Reshaping a minibinder against a Burkholderiaceae TNT domain

The chemical problem at this site is how to grip a surface made mostly of loops, where aromatic and aliphatic side chains are interspersed with prolines, glycines, an acidic group and exposed backbone. A binder has to cover the greasy parts while leaving the polar groups with partners. The target is a TNT domain-containing protein from Burkholderiaceae, possibly just one domain of it, and the binder has 93 residues. All structures and binding outcomes here are computed predictions, not measurements.

Target sequence: MAGFGASKTVDVVSEAANSTSTSTAIQTYWPPNSGFFTQPVNQTLEAGTVVSRYGGFYDASGNFVDYGNFVAPADIPYGMRALPPGTDASKPLSVYQVVTPIQNVPTGPASPWFGELGLGTQHQLPLTIQDYLDSGALQLLNRTNPTK

Starting binder: MKIRKKAILSSSQGLVSLELEWEDNILTIRFAGKTRTYPVDLSDIEEYHLEEAILKLVEVLAKRKGFSEEEIKRNLEIARKGVRDFLKEVYSQ

Computed backbone of the complex, before any changes:
Amino acid sequence: MAGFGASKTVDVVSEAANSTSTSTAIQTYWPPNSGFFTQPVNQTLEAGTVVSRYGGFYDASGNFVDYGNFVAPADIPYGMRALPPGTDASKPLSVYQVVTPIQNVPTGPASPWFGELGLGTQHQLPLTIQDYLDSGALQLLNRTNPTK
Amino acid sequence: MKIRKKAILSSSQGLVSLELEWEDNILTIRFAGKTRTYPVDLSDIEEYHLEEAILKLVEVLAKRKGFSEEEIKRNLEIARKGVRDFLKEVYSQ
């Protein structure tokens, strides 16, 4: 809990700063323990594994970019991912297949957070989605862009 | 079959129902008129972990509804008993 760092910036807290711009408020927005409900266990994601993620953005040139590193098994429903409200309306959903096994991946159930139950399996990849796409260790199967 | 449990929670602003329902591997949670459904595979989660997750969700929803910390503490004791009884039935089938 005490590990909330400067990466959760004053700008995120400054929207709340009209009433809650203290270090205590930082503690309440993002889930602790990297969003894991229990202590994660390292797993290998084997070739052929299909995962999905809500995330990434299109840069000014129209290229998809994703510097995140959390994925879930492709069939985990949105409410079990315990993501910030509106993520499914604002972020692309990308489905990837693992091509080269990915070692040492912390894995466990997502914490109940953001008004959702969570408990869906999540994987914290050691590198970013972009790194794995660049190396070919992940291959895009499908991307559904938000309609708004 | 369908398993249902209801608990009544109270705050200075009135009563709020918490309803839990299990049918066909779907957990339904109704709180303050809002319904949430979750396909839950019981082989993937221990009973005590599911109890804790439901209570954590109830805590968050009660905070959104304006319950004070004292009210939440008191009402979570009531909710825990209901959730525990509910899950005993769910995990026994």

In the starting model, the binder's fourth strand presents Arg36, Tyr38 and Pro39, while its first helix lies across the target's Phe37 and the stretch from Pro112 to Leu119. Each round makes swaps in the template, meaning the best design so far, and is judged against it.

1. Provided Glu52Lys is present, the binder's predicted hold on the target stays about the same. Position 52, on the first helix, only grazes the target's Phe37 with either side chain. Reversing the charge apparently matters little beside this uncharged ring, and the template keeps its glutamate.

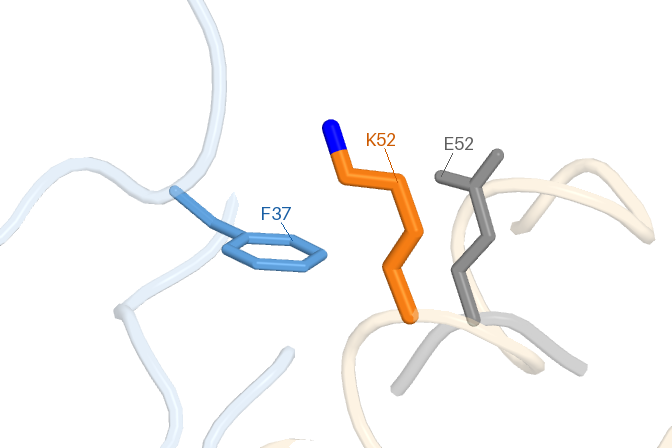
Glu52Lys beside the target's Phe37, with the old side chain gray, the new one orange and target residues blue. These views use one predicted model apiece and draw its polar contacts as dashes; the text counts only contacts that most of the models share.

2. The Pro39Val and Ala53Glu variant is predicted to be a much weaker binder than the template. The binder's Pro39 normally rests against the target's Pro77 and Met80, and Ala53, on the first helix, against the target's Phe37 and Leu119. The variant finds no reliable placement, so its contacts cannot be read. A carboxylate among hydrophobic side chains is a plausible liability, but losing the proline could also contribute.

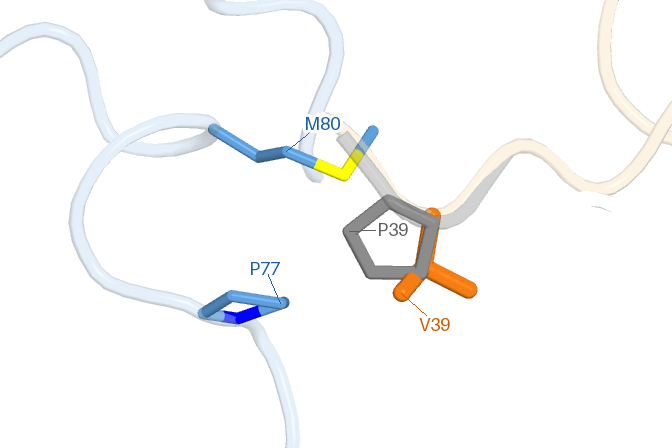
Pro39Val near the target's Pro77 and Met80, with the variant laid onto the earlier design's pose.

3. With His49Gln and Ala53Val, affinity is estimated to be far lower than the template's. The binder's His49 lies against the target's Thr38, one helical turn from Ala53, and again no trustworthy complex emerges. Valine suits the greasy surroundings of position 53, so any harm it does probably comes from its branched bulk or its poorer fit to a helix. The histidine swap remains a possible cause too.

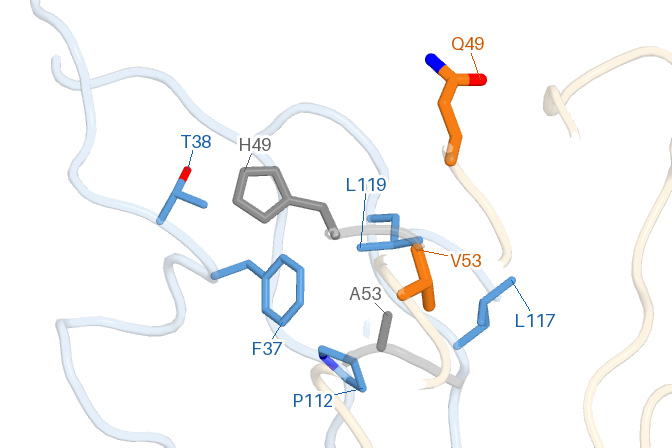
His49Gln and Ala53Val with the target's Phe37, Thr38, Pro112, Leu117 and Leu119.

4. Against the target, the Arg36Lys form is predicted to perform better than the template. Arginine at this strand position donates a hydrogen bond to the backbone of the target's Gly115. Lysine keeps that bond and adds a salt bridge to the target's Glu116. Both residues are positive, so the gain likely comes from where lysine can place its compact charged tip. This variant becomes the template.

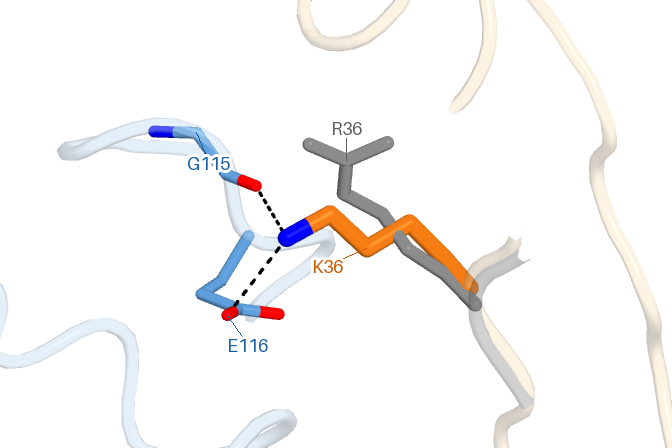
Arg36Lys with the target's Gly115 and Glu116.

5. Engineered into the template, Tyr38Met and Ala53Tyr greatly loosen modelled binding. The binder's Tyr38 covers the target's Gly79, Met80 and Leu117, and hydrogen bonds to Glu116 and the Leu117 backbone. Methionine offers neither its ring nor its hydroxyl. Meanwhile a large ring replaces Ala53, which in this template nestles among the target's Phe37, Pro112 and Leu119. Either swap could explain why the variant has no dependable pose.

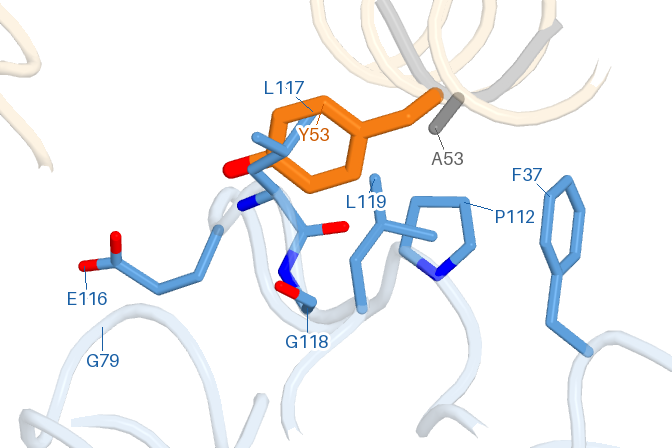
Ala53Tyr laid onto the earlier design's pose, with target residues including Phe37, Pro112, Leu117 and Leu119.

6. Predicted affinity following Ile45Tyr and Ala53Val turns out far lower. The binder's Ile45 sits in the loop before the first helix and leans on the target's Leu119; where the tyrosine would go is uncertain, because the complex is not convincingly modelled. Valine at 53 has now fared badly with different partners, which strengthens the suspicion of crowding without isolating it.

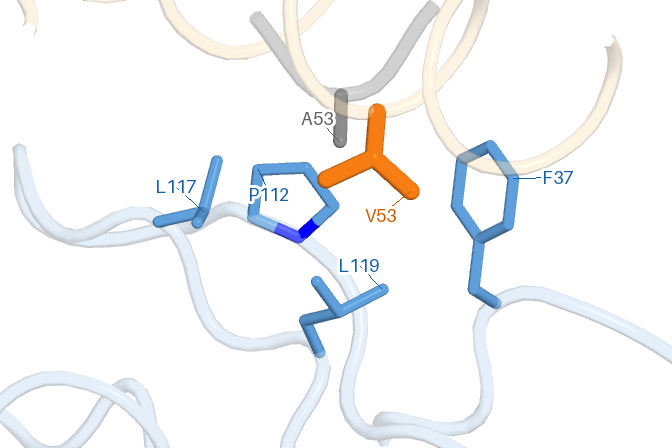
Ala53Val with the target's Phe37, Pro112, Leu117 and Leu119.

7. With Tyr38Trp in place, the binder's hold is expected to loosen sharply. The indole still reaches the target's Gly79, Met80 and Leu117 and hydrogen bonds to Glu116, but the bond to the Leu117 backbone is gone. Elsewhere, the binder's Lys36 loses its bond to the target's Gly115, Pro39 leaves Met80, and Lys56 leaves Phe37. The larger ring seems unable to reproduce tyrosine's polar geometry, and appears to unsettle the surrounding interface.

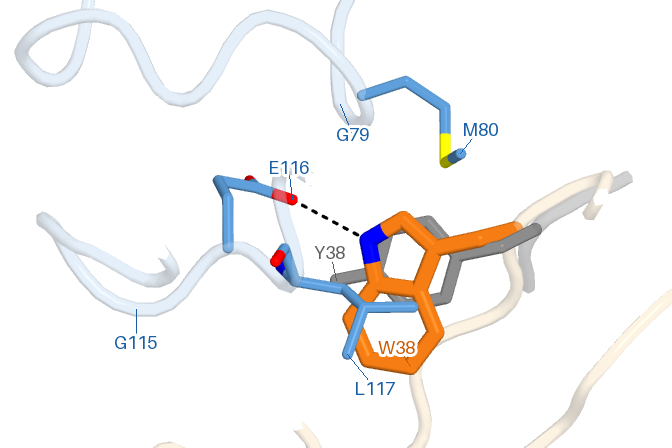
Tyr38Trp with the target's Gly79, Met80, Gly115, Glu116 and Leu117.

8. The Tyr38Phe variant is computed to be a far weaker binder than the template. This swap removes only the hydroxyl, yet no credible docking remains. Taken with the tryptophan result, it suggests that an aromatic ring is not enough here: the site seems to need a polar group positioned to engage both the target's Glu116 and its Leu117 backbone.

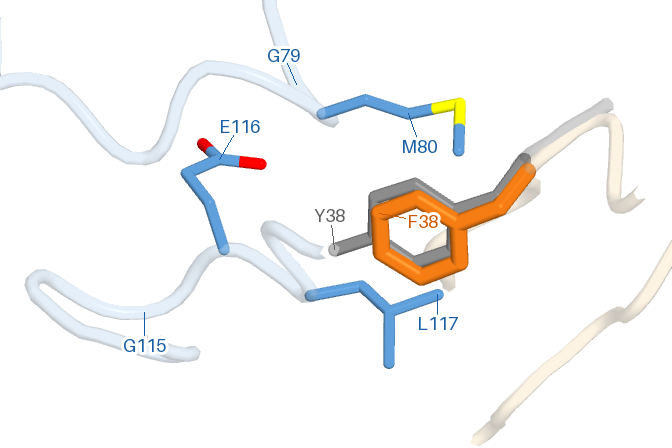
Tyr38Phe with the target's Gly79, Met80, Gly115, Glu116 and Leu117.

9. For Tyr38Thr with Ala53Trp, estimated affinity falls far below the template's. Threonine has a hydroxyl, but is presumably too short to deliver it where tyrosine does. Tryptophan would need much more room than alanine occupies against the target's Phe37, Pro112 and Leu119. The binder's position is unresolved, and the two effects cannot be separated.

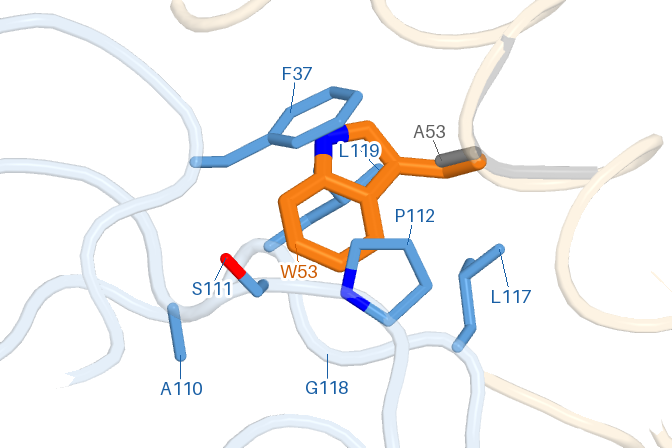
Ala53Trp laid onto the earlier design's pose, with target residues including Phe37, Pro112, Leu117 and Leu119.

10. The form carrying Lys36Tyr and Arg80Lys performs much worse than the template in the prediction. Tyrosine at 36 makes no lasting contact, giving up the bond to the target's Gly115 and the salt bridge to Glu116. The binder shifts, bringing its Glu52 against the target's Phe37. The binder's position 80, on the second helix, stays clear of the target with either residue, so losing Lys36 is the likelier cause, though it is not tested alone.

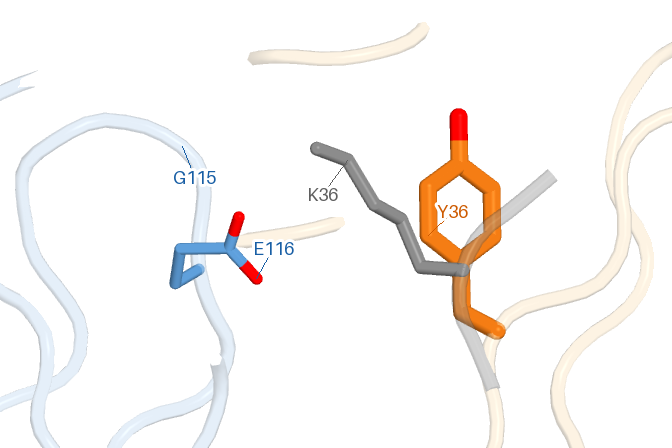
Lys36Tyr with the target's Gly115 and Glu116.

11. Introduced together, Leu27Thr and Leu50Gln severely weaken predicted binding. The binder's Leu27, on the third strand, just brushes the target's Leu117, and Leu50, on the first helix, skims Leu117 and Leu119. Such light contacts hardly explain why the variant has no reliable pose. Perhaps these leucines also support the binder's own hydrophobic core, which polar replacements would disturb.

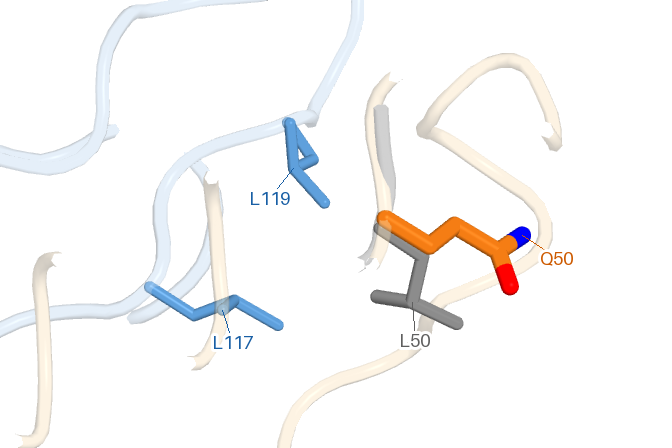
Leu50Gln near the target's Leu117 and Leu119, with the variant laid onto the earlier design's pose.

12. Modelled affinity following Glu52Ile and Leu57Val turns out higher. Isoleucine settles against the target's Phe37, which glutamate only grazed, and valine, further along the same helix, keeps leucine's contacts with the target's Gly115, Glu116 and Leu117. The binder's Leu27, Leu50 and Ala53 now close in on Leu117. In exchange, Lys36 loses its bond to the target's Gly115, Pro39 leaves Met80, and His49 leaves Thr38. A greasier residue at 52 and a shorter one at 57 may let the helix seat more snugly, but neither can be credited alone. Both swaps enter the template.

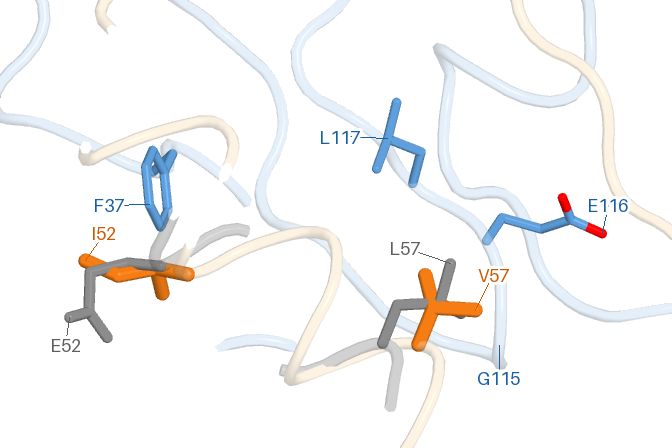
Glu52Ile and Leu57Val with the target's Phe37, Gly115, Glu116 and Leu117.

13. With Val83Thr and Lys88Arg present, the binder's computed hold is essentially unchanged. Both positions lie on the second helix and have no persistent contact with the target before or after. Modest changes away from the interface appear to be tolerated, and the template stays as it is.

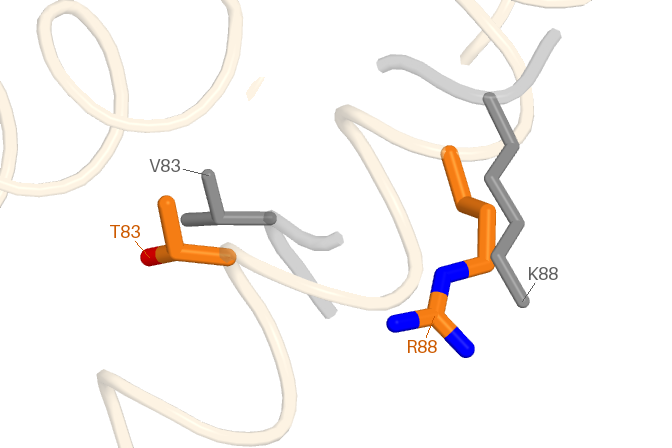
Val83Thr and Lys88Arg, with no target residue close enough to be drawn.

14. The Ser43Lys and Gly82Ala variant is predicted to bind about as well as the template. Neither the binder's loop position 43 nor its second-helix position 82 engages the target in either form. Alanine generally suits a helix better than glycine, but no benefit shows here, and the swaps are not kept.

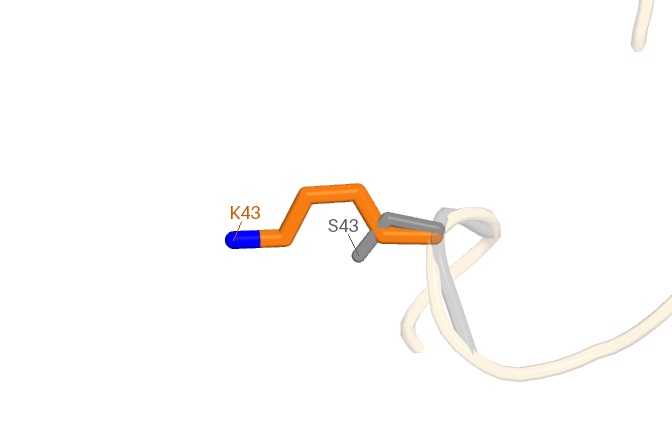
Ser43Lys, with the old binder laid onto the new pose and no target residue close enough to be drawn.

15. With Ile45Ser and Leu50Ile, affinity is estimated to be close to the template's. Serine keeps only a glancing contact with the target's Leu119, and residue 50 trades its firm contact with Leu117 for a faint one with Leu119. The pose shifts and the binder's Pro39 regains the target's Met80, which may offset those losses. The template is retained.

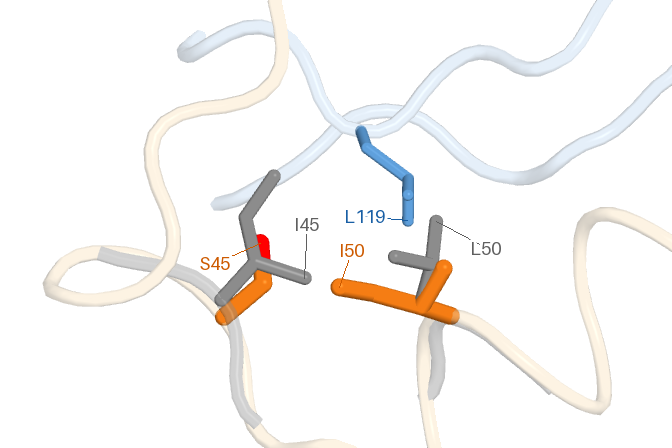
Ile45Ser and Leu50Ile near the target's Leu119, with the old binder laid onto the new pose.

The best design overall is the template from round 12, carrying Arg36Lys, Glu52Ile and Leu57Val. It is predicted to bind far better than the starting binder, and its interface is modelled with confidence.

Final binder: MKIRKKAILSSSQGLVSLELEWEDNILTIRFAGKTKTYPVDLSDIEEYHLEIAILKVVEVLAKRKGFSEEEIKRNLEIARKGVRDFLKEVYSQ

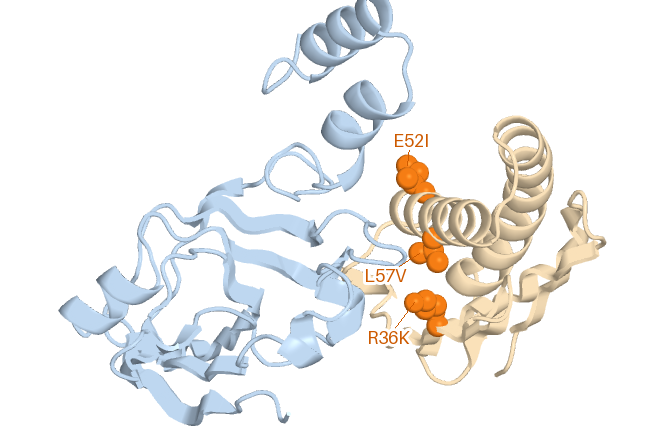
The final complex, with the target pale blue, the binder pale orange and the side chains that differ from the start as orange spheres.

The predictions favor a binder with precisely placed polar groups beside a close-fitting hydrophobic face. The clearest preference is for tyrosine at binder position 38, covering the target's Gly79, Met80 and Leu117 while hydrogen bonding to Glu116 and the Leu117 backbone. Lysine is favored at 36, where it pairs with Glu116. Along the first helix, the favored combination is Ile52 against the target's Phe37 and Val57 against Gly115 through Leu117, with a small Ala53 between them. The binder's Leu27 and Leu50 add hydrophobic cover for Leu117. Around the rim, and never varied alone, the binder's Pro39 meets the target's Pro77, His49 meets Phe37, Lys56 meets Pro112 and Trp113, Val60 meets Gly115, and Arg64 bonds to the Phe114 backbone.

The predictions argue against replacing Tyr38, even with another aromatic. On the less direct evidence of paired swaps, they also disfavor bulk or charge at 53, an uncharged ring at 36, and polar residues at 27 and 50 together. There appears to be more freedom at loop positions 43 and 45 and at 82, 83 and 88 on the second helix, although the changes tolerated there bring no predicted gain.